Side-chain preferences of a minibinder against a Bacillota nucleotidyltransferase domain

A glutamine set among the aspartates of an acidic helix lay at the centre of the site examined here, on a nucleotidyltransferase domain-containing protein from Bacillota. The binder was an 82-residue helical miniprotein. All structures and binding effects described are computed predictions rather than experimental measurements.

Target sequence: MEQAIWEELAEGMANILGDKLEAVILYGSYARGTQDAESDIDIALILRGKPDRNTADHLQDFLTDMDIKHGKLFSVVDIDADRFVRLQNVLPFYRNIQTEGVVLWKTA

Starting binder sequence: MTEEEIKEEMRLIARRQWEKFEATGGNVKDPYSFLTEEDREIMKFMSPAQRRLLKKIIKRHWERVKNQGPSPELRRQLEALQ

Computed backbone of the complex, before any changes:
Amino acid sequence: MEQAIWEELAEGMANILGDKLEAVILYGSYARGTQDAESDIDIALILRGKPDRNTADHLQDFLTDMDIKHGKLFSVVDIDADRFVRLQNVLPFYRNIQTEGVVLWKTA
Amino acid sequence: MTEEEIKEEMRLIARRQWEKFEATGGNVKDPYSFLTEEDREIMKFMSPAQRRLLKKIIKRHWERVKNQGPSPELRRQLEALQ
């Protein structure tokens, strides 16, 4: 059941974001298995550059559809791919995503 | 209202909020400032869980539009004031 949700999320994001998308990473309580019924689903989007307005609009529509379909908020943070690699040993937030996160999708 | 009708109204309200945030760059004190009386009447048909979810969606929209920076149209207008 949850694996199907992760696949749906990852496929949709990859289709919308195209070659700007480096990775989709689940983190936070869902990645640790400590979530409760009110927990948001925390997602890190590792991006190569900033999407244009039309792509951002499409992503927001997709996220809203996913939220309503599954009854849970997808809380999404965008992280620049170069910064993620460079600062993973400097910024605790990036290190935690790197060590505790579950990679749902990664570019080849 | 049916469950499907309620979900459709949630989508419509969320889309209108996104559009208003894009037009203003999210420059409001309160992410719920654009909810109209009509919106609030429709929200009375939602369960408490659905209302909480919709408010979370609206707040996420607000936060994300602020991270985008001003639209090209708004940026051009702000630069013209310089």
């Amino acid at each position: 059941m949850e694996q199907a949700i992760w696949e749906e999320l990852a496929e949709g994001m990859a289709n919308i974001l195209g070659d700007k998308l480096e990775a989709v990473i689940l983190y936070g309580s869902y990645a640790r298995g400590t979530q409760d019924a009110e927990s948001d689903i925390d997602i890190a989007l590792i991006l190569r550059g900033k999407p244009d307005r039309n792509t951002a609009d499409h992503l927001q529509d997709f996220l809203t559809d996913m939220d309503i379909k599954h009854g849970k908020l997808f809380s999404v943070v965008d992280i620049d791919a170069d910064r993620f690699v460079r600062l993973q040993n400097v910024l605790p937030f990036y290190r935690n995503i790197q060590t505790e996160g579950v990679v749902l999708w990664k570019t080849a | 209202m049916t469950e499907e009708e309620i979900k459709e109204e949630m989508r419509l309200i969320a889309r209108r909020q996104w559009e208003k945030f894009e037009a203003t760059g999210g420059n409001v004190k309160d992410p719920y400032s654009f909810l109209t009386e009509e919106d609030r009447e429709i929200m009375k048909f939602m369960s408490p869980a659905q209302r909480r979810l919709l408010k979370k969606i609206i707040k996420r929209h607000w936060e994300r539009v602020k991270n985008q920076g001003p639209s090209p149209e708004l940026r051009r207008q702000l630069e013209a004031l310089q």

That glutamine, target Gln60, was flanked by Asp57, Asp61, Asp65 and Asp67, and the binder approached this surface with its first and third helices. Substitutions always refer to the binder. Each variant was compared with the parent sequence, meaning the highest-ranked design up to that point.

The first variant combined I57V with P72Q and ranked worse. In the third helix, valine still lay against target Asp67, as isoleucine had, while position 72 in the fourth helix had no stable contact before or after. The contacts did not explain the decline.

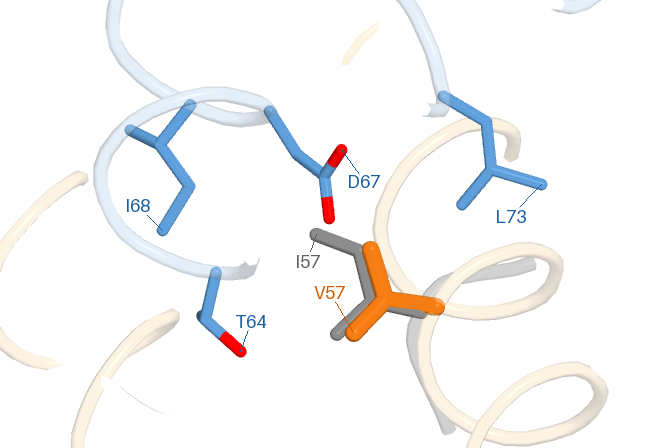
I57V near target Thr64, Asp67, Ile68 and Leu73, with the old side chain gray, the new one orange and target residues blue. The close-ups each come from a single predicted structure, whose polar contacts are dashed; some don't hold up in repeat predictions, and the text doesn't count them.

With R15Q and R64Q, predicted affinity fell sharply. Arg15 in the first helix had formed a salt bridge with target Asp61. Arg64 in the third had paired with Asp78 and hydrogen-bonded to Gln60 and the Val76 backbone. The glutamines only grazed the target. Removing positive charge from an acidic interface probably caused the loss, although the share of each substitution was unknown.

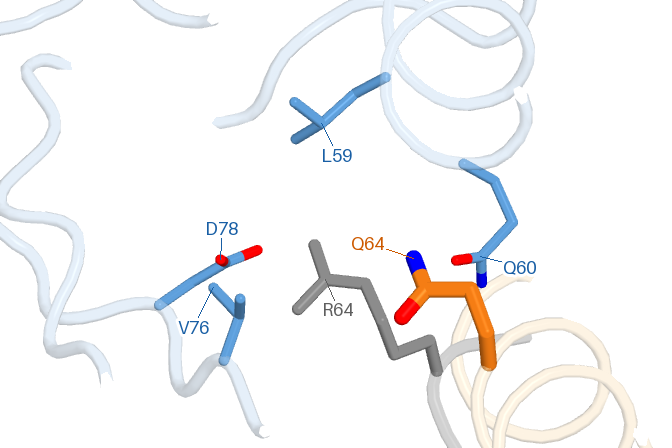
R64Q with target Leu59, Gln60, Val76 and Asp78.

E22Q, in the first helix, was predicted to be advantageous. Glu22 had placed a negative charge near target Asp57, whereas the neutral amide hydrogen-bonded to that aspartate and rested against Arg53. Relief of repulsion was the likely benefit. The binder's fourth helix also gained contacts with target Pro92 and Phe93. This variant became the parent sequence.

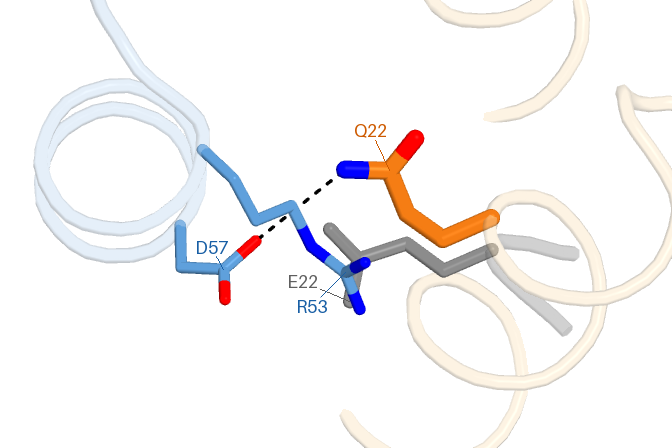
E22Q with target Arg53 and Asp57.

R15K was predicted to be tolerated. Lysine preserved the salt bridge to target Asp61, suggesting that either basic side chain could serve here. With no clear gain, arginine was retained.

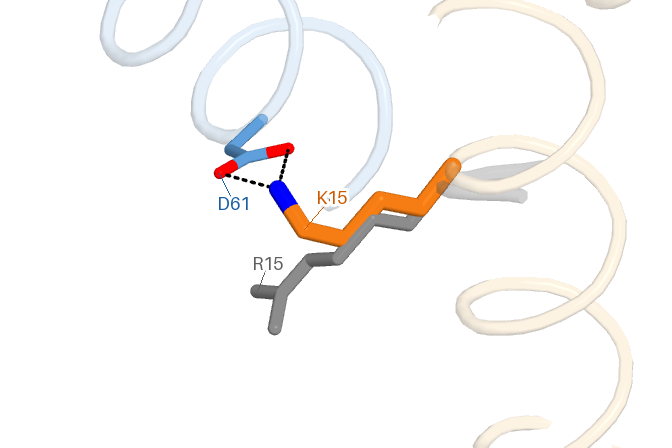
R15K with target Asp61.

Q22Y left predicted affinity essentially unchanged and was not adopted. Tyrosine kept the contact with target Arg53 but gave up the hydrogen bond to Asp57. The absence of negative charge at position 22 therefore seemed to matter more than that bond.

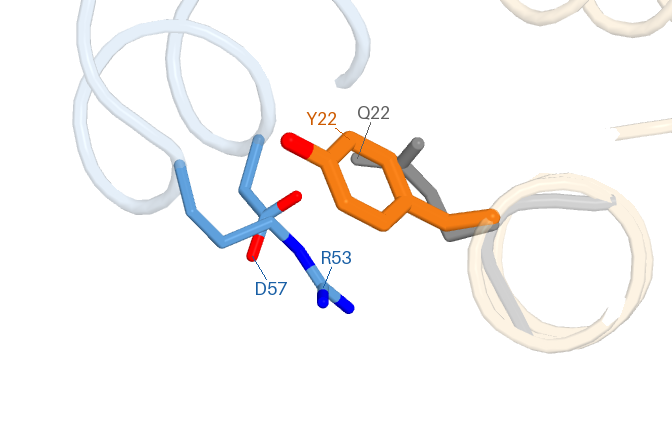
Q22Y with target Arg53 and Asp57.

Together, K56N and L81M produced a predicted loss. Asparagine in the third helix still touched target Leu73, but lacked the lysine's salt bridge to Asp40 and hydrogen bond to the Glu38 backbone. At the binder's C-terminal end, methionine lost the leucine's contact with target Leu91, and other fourth-helix contacts disappeared. Either change could have been responsible.

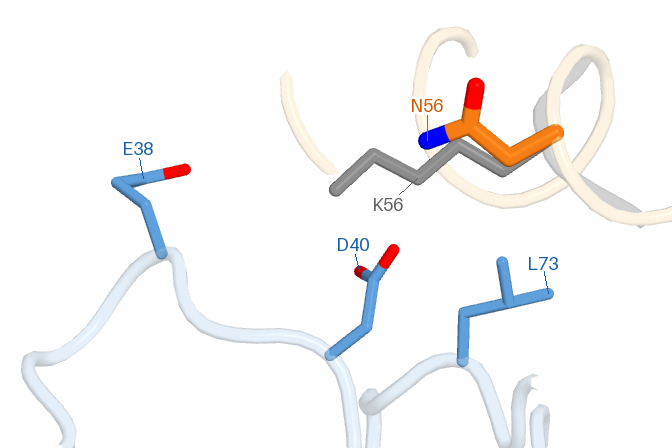
K56N with target Glu38, Asp40 and Leu73.

For L74F, the ranking hardly moved. Leu74 in the fourth helix had leaned on target Leu91 and Phe93, while phenylalanine found no lasting partner. The leucine's hydrophobic contacts apparently contributed little in this parent sequence.

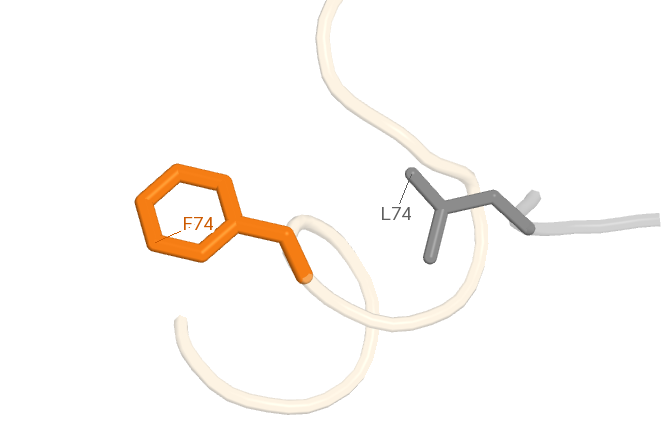
L74F, with the old binder laid onto the new pose and no target residue close enough to draw.

The pair E4K and L74A was predicted to be neutral. Position 4 in the first helix stayed clear of the target with either charge. Alanine gave up the leucine's contacts, and binder Gln77 lost its hold on target Pro92 and Phe93, again suggesting a loosely attached fourth helix. Neither substitution was kept from this variant.

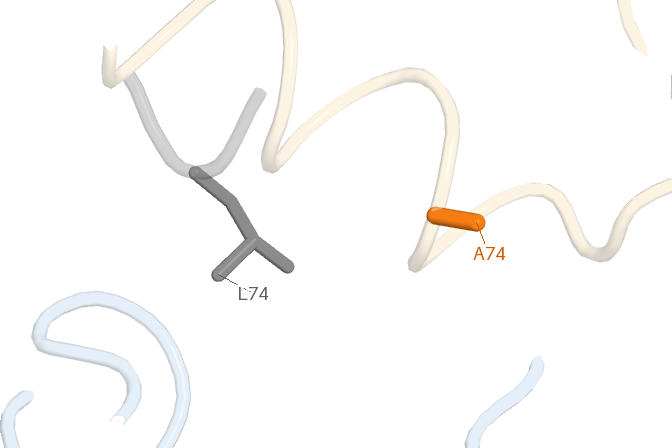
L74A, with the old binder laid onto the new pose and no target residue within drawing range.

Q68K made no appreciable predicted difference. Neither side chain at this position, in the loop after the third helix, engaged the target consistently. Added positive charge seemed to offer nothing without an acidic partner.

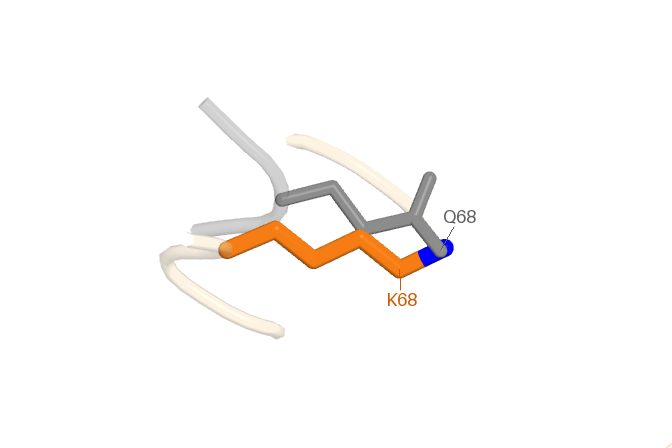
Q68K, with no target residue close enough to draw.

R11P was predicted to be severely damaging. Arg11 had formed a salt bridge with target Asp65 and lain against Ile68, but the variant could not be placed on the target with confidence. Proline removes the charge and cannot donate a helical backbone hydrogen bond, so it may also have distorted the first helix.

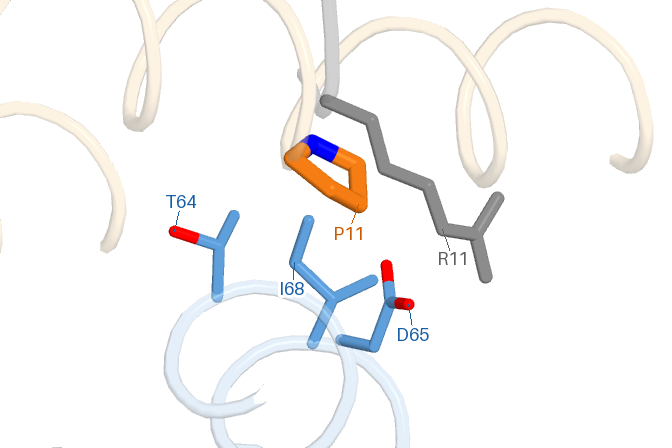
R11P laid onto the earlier design's pose, with target Thr64, Asp65 and Ile68.

On its own, I57V was expected to hurt binding. In this parent sequence, binder Ile57 touched both target Thr64 and Asp67, whereas valine, one carbon smaller, reached only Asp67. A poorer fit against the target helix was the likely cause, and could also account for the earlier result with P72Q.

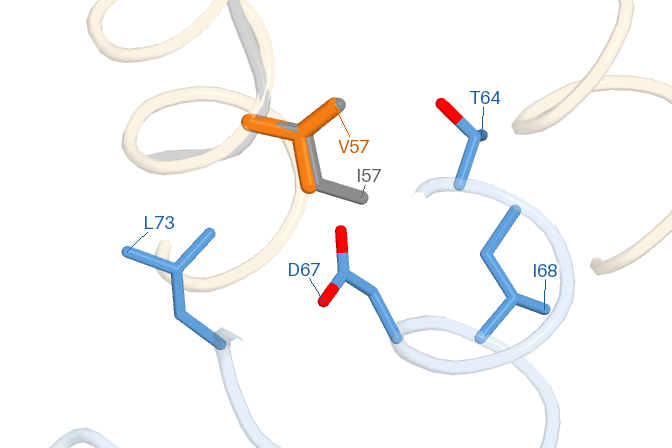
I57V with target Thr64, Asp67, Ile68 and Leu73.

A variant carrying R60F and L78F ranked level with the parent sequence and was set aside. Arg60 in the third helix had paired with target Asp67, hydrogen-bonded to the Phe74 backbone and touched Leu63 and Leu73. The pose shifted, and phenylalanine lay across Leu73, Ser75 and Val76, perhaps offsetting the lost polar bonds with its broad ring. Binder position 78 lost its contact with target Leu91.

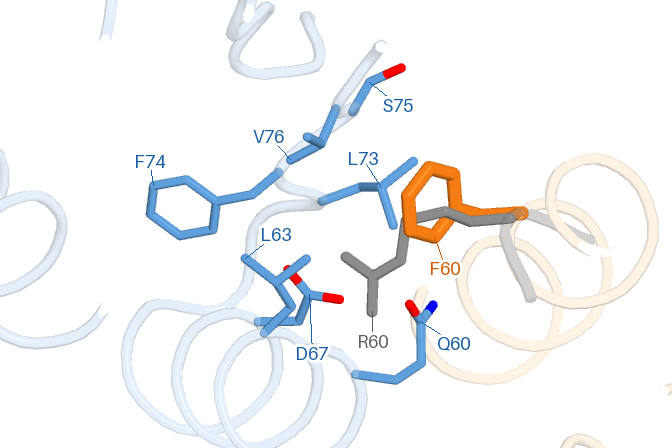
R60F with target Gln60, Leu63, Asp67, Leu73, Phe74, Ser75 and Val76.

Predicted affinity fell with R11T and L74M. Short, uncharged threonine only brushed target Asp65 and Ile68, and methionine did not keep the leucine's contacts. Since other replacements at position 74 had been tolerated, loss of the Arg11 salt bridge was the more plausible cause.

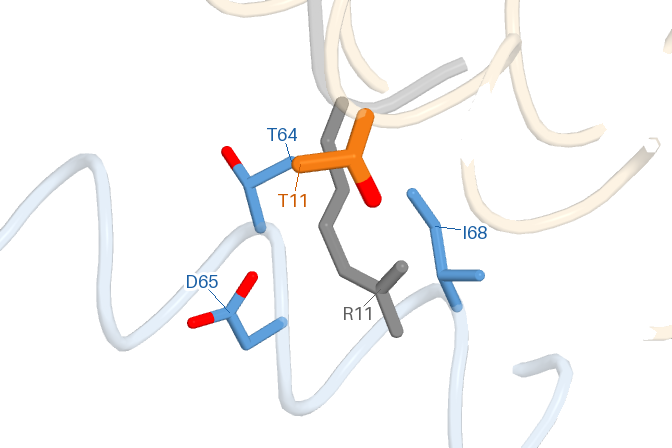
R11T with target Thr64, Asp65 and Ile68.

H61N and Q68G together gave a predicted gain. His61 in the third helix had hydrogen-bonded to target Gln60 and Thr64, which asparagine scarcely reached. Gly68, however, formed a backbone-to-backbone hydrogen bond with target Asp78, where glutamine had made no stable contact. Glycine's flexibility may have let the loop approach this strand, but the substitutions were not tested separately. Both entered the parent sequence.

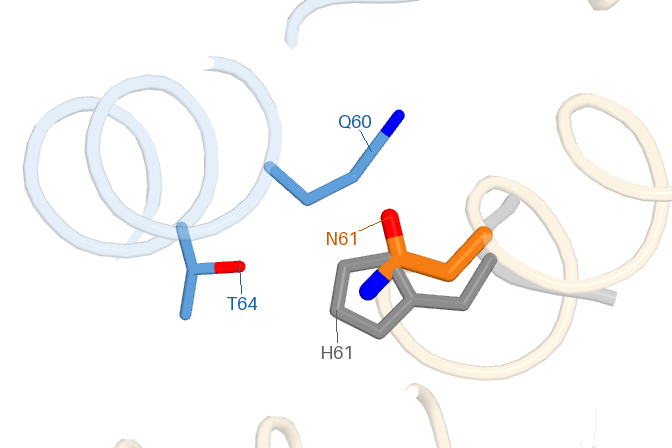
H61N with target Gln60 and Thr64.

The combination of W18R and G26E ranked worse. Trp18 in the first helix had covered target Ala56, Asp57 and Gln60 and hydrogen-bonded to Asp57. Arginine formed salt bridges with Asp57 and Asp61 but lost the contacts with Ala56 and Gln60, while loop position 26 remained away from the target. The new charge pairs may have been a poor exchange for the surface buried by the indole ring, although an effect of G26E could not be excluded.

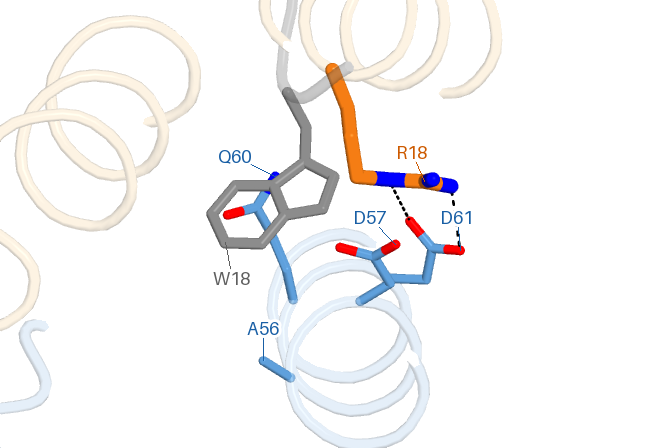
W18R with target Ala56, Asp57, Gln60 and Asp61.

E73Q had no clear effect on predicted affinity and was not retained. This fourth-helix position had no persistent target partner in either form, so there was apparently no repulsion for the amide to relieve.

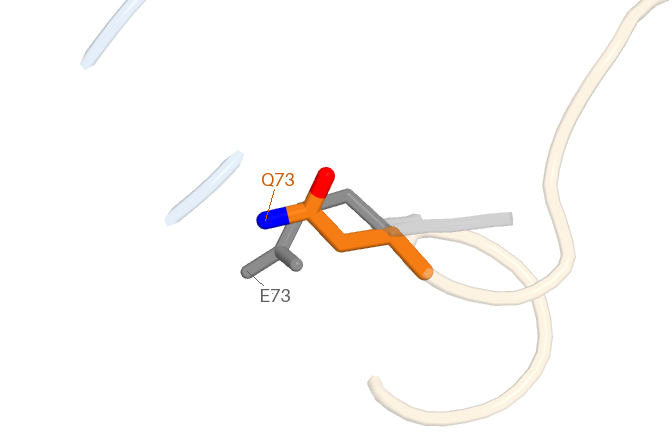
E73Q, with no target residue near enough to draw.

R60A with S71I was predicted to be damaging. Alanine kept only the contact with target Leu73, losing those with Leu63, Asp67 and the Phe74 backbone. In the loop, isoleucine lost the serine's marginal contacts with target Val77 and Phe93. Given the tolerance of phenylalanine, position 60 probably needed bulk more than charge, though S71I may have contributed.

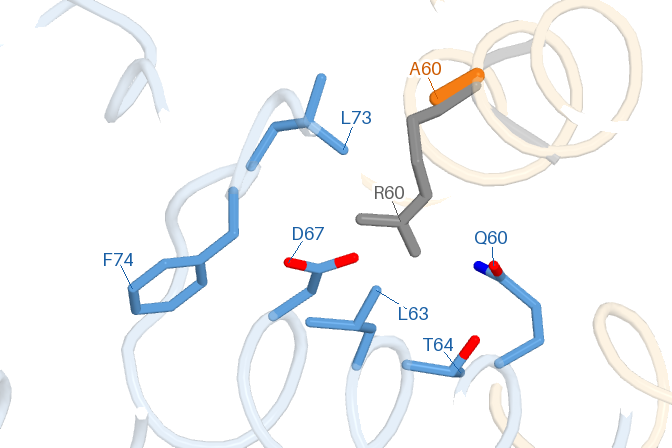
R60A with target Gln60, Leu63, Thr64, Asp67, Leu73 and Phe74.

Introducing K7W and R11Y into the first helix led to a large predicted loss. Tryptophan touched target Ile68, as lysine had. Tyrosine hydrogen-bonded to Asp61 and lay along Thr64 and Asp65, but gave up the arginine's salt bridge and its contact with Ile68. Both substitutions removed positive charge, and the new aromatic contacts apparently could not compensate.

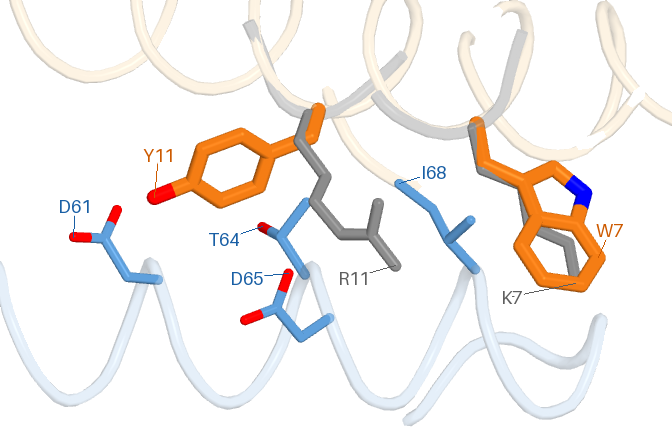
K7W and R11Y with target Asp61, Thr64, Asp65 and Ile68.

With P70E and L74A, predicted affinity rose. Pro70 in the loop had only skimmed target Val77, whereas glutamate formed a salt bridge with Arg83. Alanine contacted target Phe93 and Tyr94, as leucine did in this parent sequence. The backbone bond to target Asp78 passed from Gly68 to Gly69, and binder Ser71 and Glu73 settled against Val77 and Phe93, respectively. The salt bridge was a plausible source of the gain, but a smaller residue 74 may also have helped the fit. Both substitutions were carried forward.

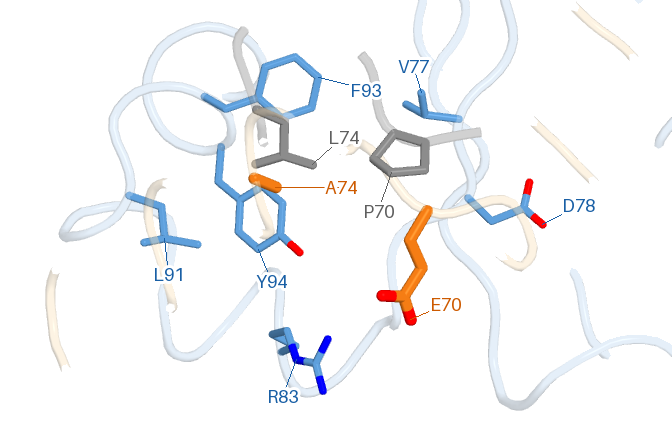
P70E and L74A with target Val77, Asp78, Arg83, Leu91, Phe93 and Tyr94.

This last variant was the best overall. It carried E22Q, H61N, Q68G, P70E and L74A, ranked far better than the starting design and had a confidently predicted interface.

Final binder sequence: MTEEEIKEEMRLIARRQWEKFQATGGNVKDPYSFLTEEDREIMKFMSPAQRRLLKKIIKRNWERVKNGGESPEARRQLEALQ

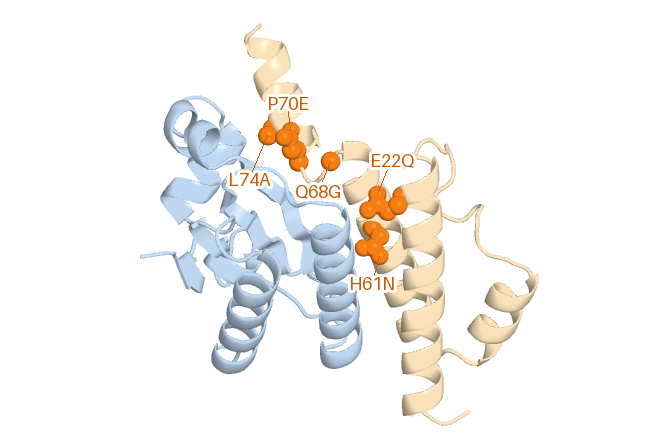
The final complex, with the target pale blue, the binder pale orange and side chains that differ from the start as orange spheres.

Overall, the predictions favored long, basic binder side chains facing the target's aspartates: Arg11 at Asp65, arginine or lysine at position 15 at Asp61, Lys56 at Asp40 and Arg64 at Asp78. The evidence for Lys56 and Arg64 came only from paired substitutions. Charge was best matched locally, with a neutral residue 22 near target Asp57 and a glutamate at position 70 opposite Arg83.

The predictions also favored close packing, with Trp18 over target Ala56, Asp57 and Gln60, Ile57 against Thr64 and Asp67, and a large residue 60 beside Leu73. The best design paired a glycine-containing loop with the backbone of target Asp78 and needed only alanine against Phe93 and Tyr94. The changes to avoid, as modelled, were replacing Arg11 (above all with a helix-breaking proline), placing an acid at position 22, neutralizing the basic contacts at positions 15, 56 and 64, and shortening the side chains at positions 57 and 60.